# Interface mutations in a minibinder against a bacterial response regulator

## Sequences and binding site

Target, a bacterial two-component system response regulator: MKKILIIDDDEDIISLIKIILENESYSVIGASSGEEGIKTAIKQKPELILLDIMMPIMDGWEILKMLRTEESTRKIPVAMLTCKTDVKDKLTGLQEGAIDYITKPFSPEELIERVDKIFKILHI

Starting minibinder, 63 residues: DPFFDYLERLAAELGRRHPETGRFFLRIIRKARREYRRDPAAGLRNRRALRAIAKYIRRTLAR

Predicted structure:
């Protein structure tokens, strides 16, 4: 059972993602802050991180950088969540090594398809 | 239970515009209803997720 970490300060988004992906036999862990998210990633070593860009105190780009500097988490694939896709945000994601970019709001089918595709690519 | 009835009505209404998404949520809502009937305490653990589903559907229908 593949383990996914969602880092998002919106508890409703965490709950929605959990029920969508757990229905598809993924194991999902939520973290509602960057600090909690980084600690959880180190402890639980998820195979994928879904990371919200817009969070208070520490934005998602800062969290991505921190994950990349920590040896135990630096190779974990990260998909960014954003409210609307912006060329500037997409360029930043490519520079910081995000594997995918998911726009909110997302349908359950879109979320599932992108997560499944990431795991298929990484099966190597 | 009026809450589950409300949720199923929302999913059915969503299904008129988005049949696949409506079926997806209806399946989840019905599973949660069965879990609640068997174990009300366990079923209550899904309450936040079910509210998030309702919020998502309402926003989608408002477009």

The site comprised two stretches of the target. One was helical and included E11, D12, S15, L16, I19, I20, N23 and E24. The other ran from loop residues P105, F106 and S107 into a helix bearing P108, E109 and I112. Together they presented a hydrophobic patch bordered by acidic side chains, which the binder faced with its second and third helices.

All structures and outcomes described here were computed, and no binding was measured. Each mutant was made from, and compared with, the best design so far, called the template.

## The hydrophobic patch and the adjoining loop

The first mutant combined F24E, A49E and Y56T. On binder helix 2, F24 had rested against target I20, P108 and I112, while on helix 3, A49 had touched target I19 and Y56 target L16. Predicted affinity was far lower, and the binder could not be placed reliably on the target. Two carboxylates facing nonpolar surface would be costly to desolvate, although their effect was not separated from the loss of the tyrosine ring.

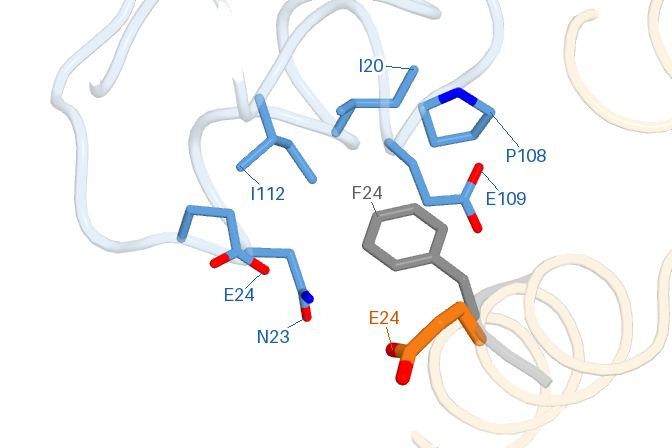
Binder mutation F24E, with the old side chain in gray, the new one in orange, and target I20, N23, E24, P108, E109 and I112 in blue. Here and below, any dashes link polar atoms that lie close in one sampled model; the text counts only contacts that most of the models share.

Y56H and R63I altered the binder's C-terminal end, where Y56 had met target L16 and R63 had leaned on target P105. The modelled interface deteriorated sharply, leaving no well-defined binding mode. Histidine is smaller and more polar than tyrosine and may have covered the patch poorly, but the mutation at position 63 could also have contributed.

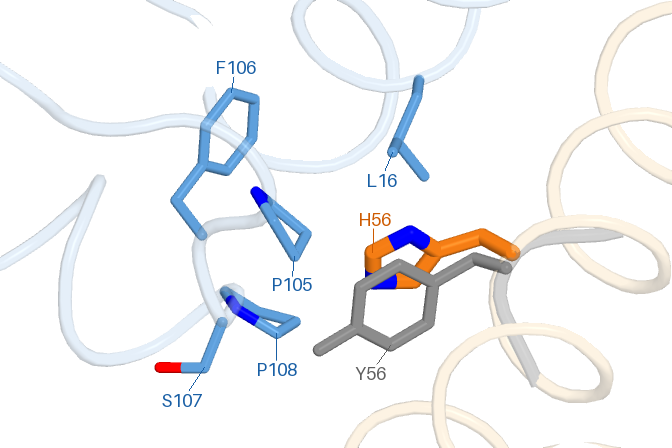
Y56H overlaid on the template's pose, with target L16, P105, F106, S107 and P108.

A49W and R63Y put aromatic rings at the binder positions that had contacted target I19 and P105, respectively. Predicted affinity was much lower, and no dependable complex emerged. An alanine that already touches its partner often leaves little spare room, so tryptophan plausibly held the helices apart.

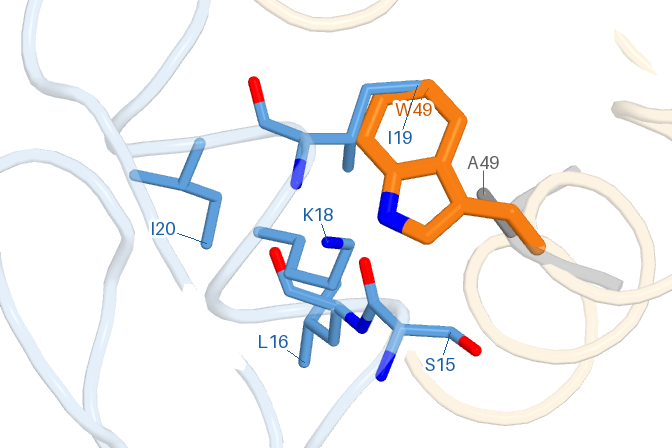
A49W overlaid on the template's pose, with target S15, L16, K18, I19 and I20.

E20K, F24W and F25L all lay on binder helix 2. E20 had sat against the like-charged target E109, F24 against target I20, P108 and I112, and F25 against target L16 and P108. The result was a large deterioration of the modelled interface, with the binder's orientation left uncertain. Any benefit from reversing the charge was presumably outweighed by reshaping two adjacent hydrophobic contacts.

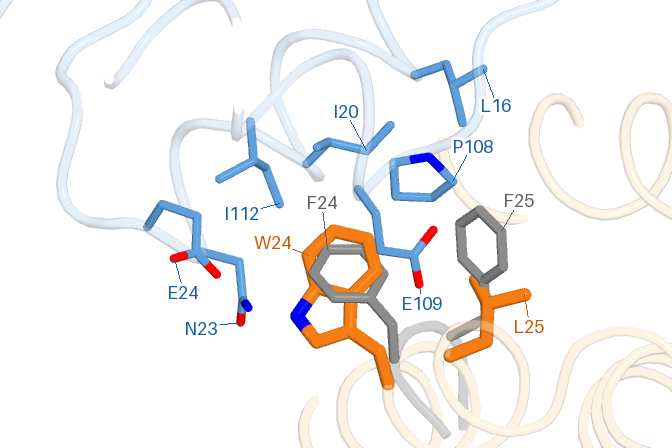
F24W and F25L overlaid on the template's pose, with target L16, I20, N23, E24, P108, E109 and I112.

## The patch and its acidic borders

F25Y added a hydroxyl to the binder ring that touched target L16 and P108, while K55N replaced a lysine salt-bridged to target D12. This mutant had far lower predicted affinity. It adopted no trustworthy pose, so the contacts could not show whether one mutation or the combination was responsible.

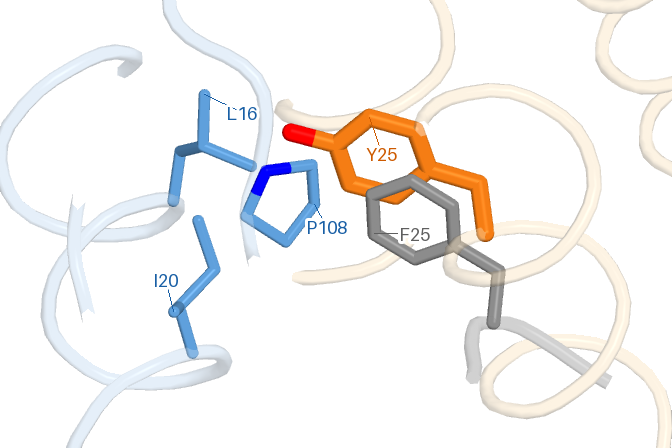
F25Y beside target L16, I20 and P108.

T21H, I53V and Y56V were made together. Binder T21 had touched target P108 and hydrogen-bonded to target E109, and binder I53 and Y56 had contacted target I19 and L16, respectively. The modelled interface deteriorated greatly, and new contacts could not be assigned. Histidine may have been too bulky for the threonine's place, while both valines offered less nonpolar surface than the residues they replaced.

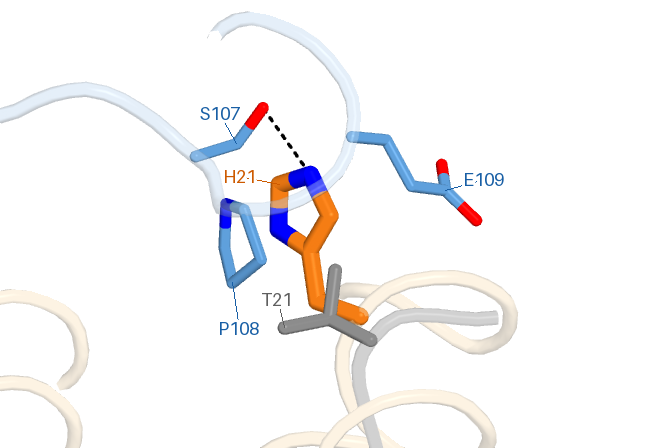
T21H beside target S107, P108 and E109.

The next mutant carried E20Y, R48Y and I53M. Binder E20 had adjoined target E109, R48 had paired with target D12 and touched S15, and I53 had met target I19. Predicted affinity was lower, with no reliable placement of the binder. Tyrosine cannot replace arginine's charge opposite an aspartate, which offered one possible explanation.

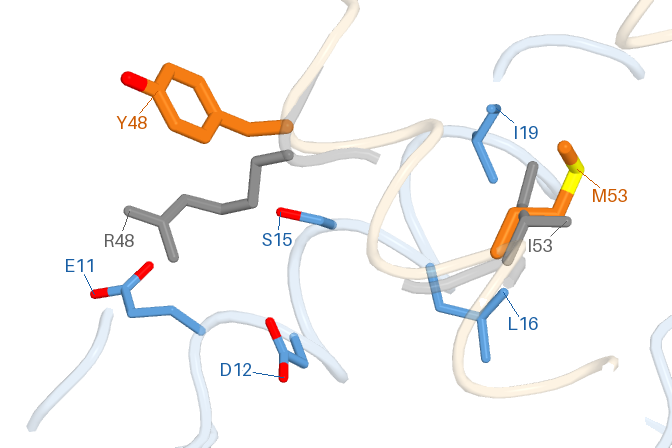
R48Y and I53M beside target E11, D12, S15, L16 and I19.

R48Q and Y56E changed the binder residues facing target D12 and S15 and target L16, respectively. The modelled interface deteriorated, and its geometry became uncertain. Removing a positive charge and adding a negative one probably suited this acidic site poorly, particularly with glutamate beside a leucine.

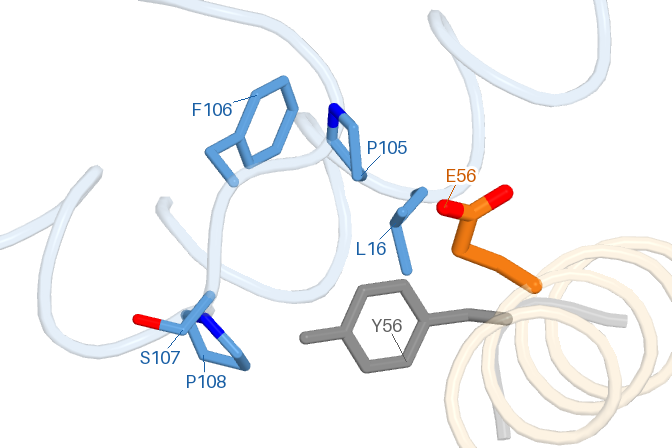
Y56E overlaid on the template's pose, with target L16, P105, F106, S107 and P108.

F25D and K55L replaced the ring lying on target L16 and P108 and the lysine paired with target D12. Much lower predicted affinity followed, without a credible bound arrangement. The likelier cause was the short, charged aspartate at the center of the hydrophobic contact, though neither mutation was tested alone.

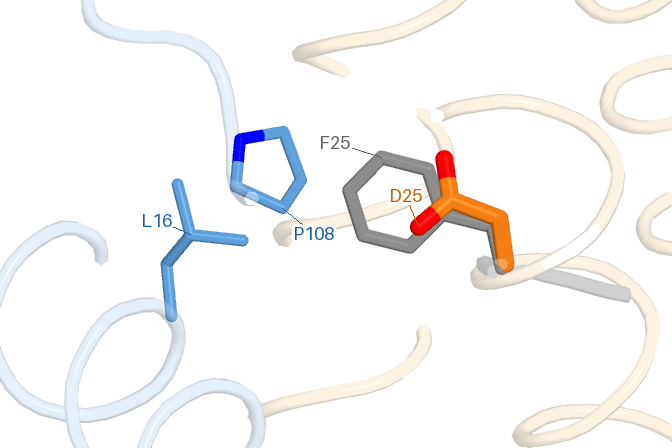
F25D overlaid on the template's pose, with target L16 and P108.

Another mutant combined R27Q, R48K and Y56D. Binder R27 had made no consistent contact, whereas R48 had engaged target D12 and S15, and Y56 target L16. The modelled interface deteriorated severely, and no pose could be trusted. Because lysine preserved the charge at position 48, suspicion fell mainly on the aspartate facing nonpolar surface.

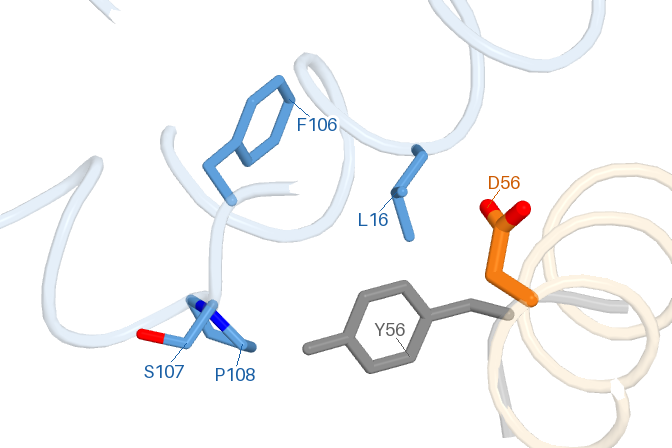
Y56D overlaid on the template's pose, with target L16, F106, S107 and P108.

## The helical surfaces around target I112 and I19

E20D, F24Y and R27Y modified binder helix 2. E20 had neighbored target E109, F24 had covered target I20, P108 and I112, and R27 had lacked a regular partner. Predicted affinity was lower than the template's, and the complex was poorly defined. Aspartate retained the like-charge pairing, and the added hydroxyl at position 24 may have fitted badly among nonpolar residues.

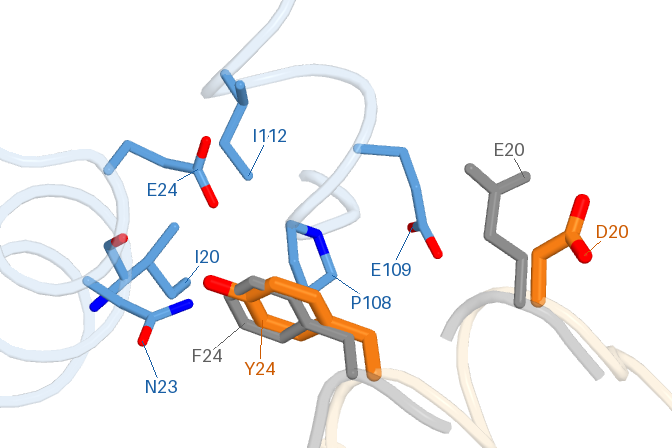
F24Y and E20D beside target I20, N23, E24, P108, E109 and I112.

F24I, F25Y and A52V were introduced together. Binder F24 had contacted target I20, P108 and I112, F25 target L16 and P108, and A52 target D12. Predicted affinity was far higher, and this mutant became the template.

Binder I24 now lay against target P108, E109 and I112, Y25 touched only P108, and V52 reached target L16 as well as D12. Elsewhere, binder R27 gained a salt bridge to target E24, I28 reached target I20, and N46 met target I19. The contact of binder I53 with target I19 and the salt bridge from K55 to target D12 were lost. These scattered changes suggested that a smaller residue at position 24 and a larger one at 52 let the helices settle differently, but no single mutation could be credited.

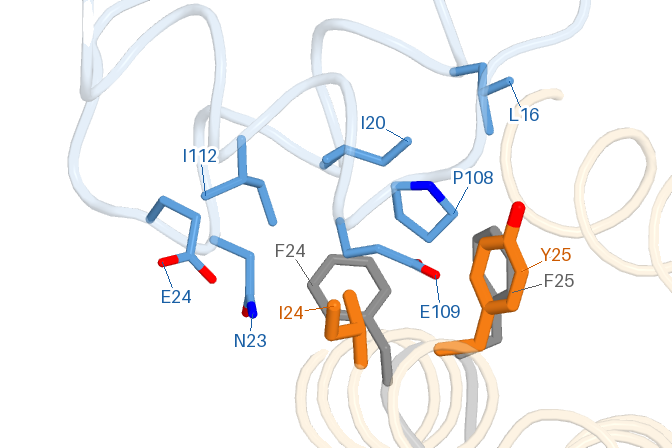
F24I and F25Y beside target L16, I20, N23, E24, P108, E109 and I112.

I28Q and R48L were made on the new template, in which binder I28 lay against target I19, I20 and N23, and R48 touched target E11 and S15 while salt-bridging D12. The modelled interface deteriorated drastically, and the binder lost its defined position. Both mutations plausibly mismatched their surroundings, placing an amide on the hydrophobic patch and a hydrocarbon at the acidic border.

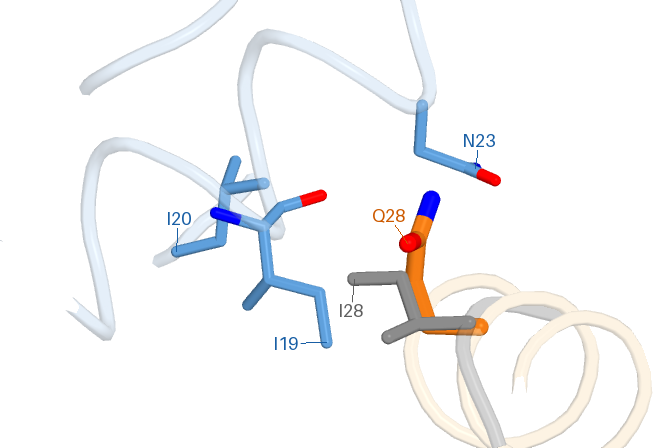
I28Q overlaid on the template's pose, with target I19, I20 and N23.

## The edges at target E109, S15 and F106

E20R, A49S and Y56M changed the binder residues touching target E109, target S15 and I19, and target L16, respectively. Predicted affinity was lower, and the template was kept. Binder R20 lay against target E109 without a salt bridge, while S49 retained the alanine's contacts and hydrogen-bonded to the backbone of target S15. Binder M56 only grazed target L16, and I53 lost a contact it had made with that leucine in the template. The new hydrogen bond apparently did not compensate for poorer packing.

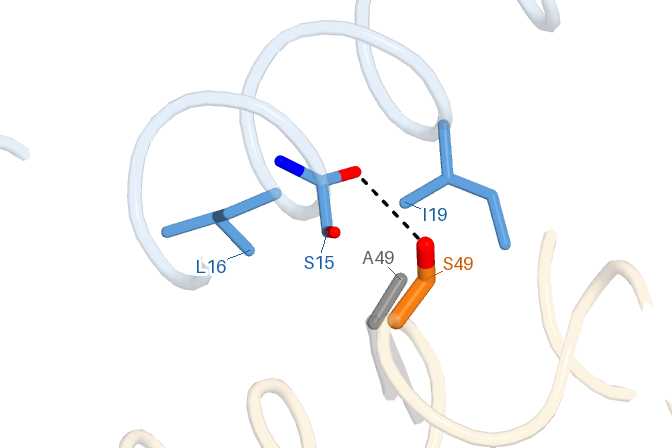
A49S beside target S15, L16 and I19.

E20R and Y56M were then made with A49 left in place, again replacing the binder's contacts with target E109 and L16. The modelled interface improved, and both mutations were carried forward. Binder R20 formed salt bridges with target E109 and E113, while M56 brushed target P105 and F106. Binder T21 lost its hydrogen bond to target E109, and I53 its contact with target L16.

Charge complementarity was the likelier source of the gain, although the two mutations were not separated. Comparison with the preceding mutant did isolate A49S as unfavorable in this background, perhaps because even a hydroxyl disturbed the close approach to target I19.

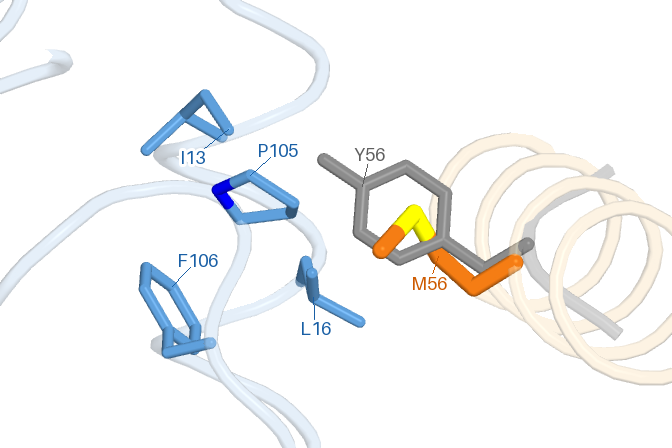
Y56M beside target I13, L16, P105 and F106.

T21S, Y25F and M56W altered two binder residues resting on target P108 and the methionine in light contact with target P105 and F106. Predicted affinity was higher, and the mutant replaced the template. Binder S21 kept the contact with target P108 and hydrogen-bonded to E109, and the restored F25 touched target L16, I20 and P108. Binder W56 lay across target F106, S107 and P108 and hydrogen-bonded to the F106 backbone, while R20 lost its salt bridge to target E109. Broader nonpolar coverage and the new hydrogen bonds probably outweighed that loss, but each mutation's share remained unknown.

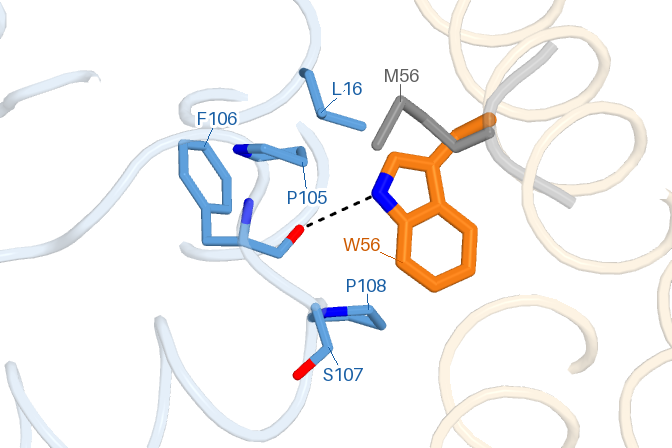
M56W beside target L16, P105, F106, S107 and P108.

## The interface as a whole

This last mutant was the best design overall, with a confidently modelled interface and far higher predicted affinity than the starting design. It differed from the start by E20R, T21S, F24I, A52V and Y56W.

Final minibinder: DPFFDYLERLAAELGRRHPRSGRIFLRIIRKARREYRRDPAAGLRNRRALRVIAKWIRRTLAR

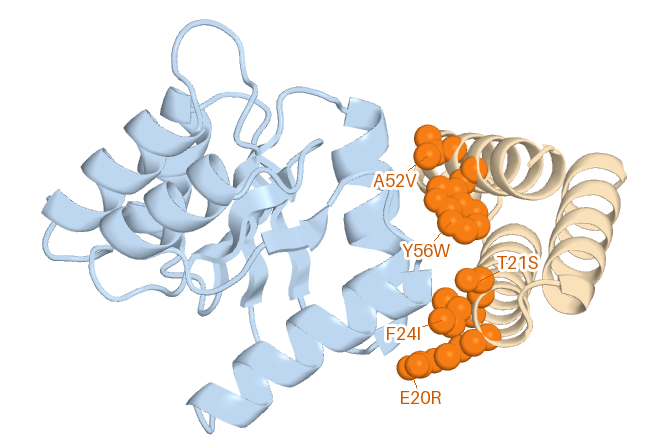
The final complex, with the target in pale blue, the binder in pale orange, and side chains that differ from the start as orange spheres.

The predictions favored a nonpolar core, with binder I24, F25, I28, A49 and V52 covering target L16, I19, I20, P108 and I112. The preferred combination had branched aliphatic residues at positions 24, 28 and 52, an aromatic ring at 25 and alanine at 49. At binder position 56, tryptophan supplied both a broad surface and a hydrogen-bond donor for the target loop. Around the core, the predictions favored arginines at binder positions 20, 27 and 48, opposite target E109, E24 and D12, respectively, and a small hydroxyl-bearing residue at 21.

Most of these preferences were inferred from combined mutations. With that limit, the predictions argued against acidic or strongly polar residues facing the hydrophobic patch, larger rings at binder position 24, enlargement of A49, short or acidic side chains at 56, and replacement of R48.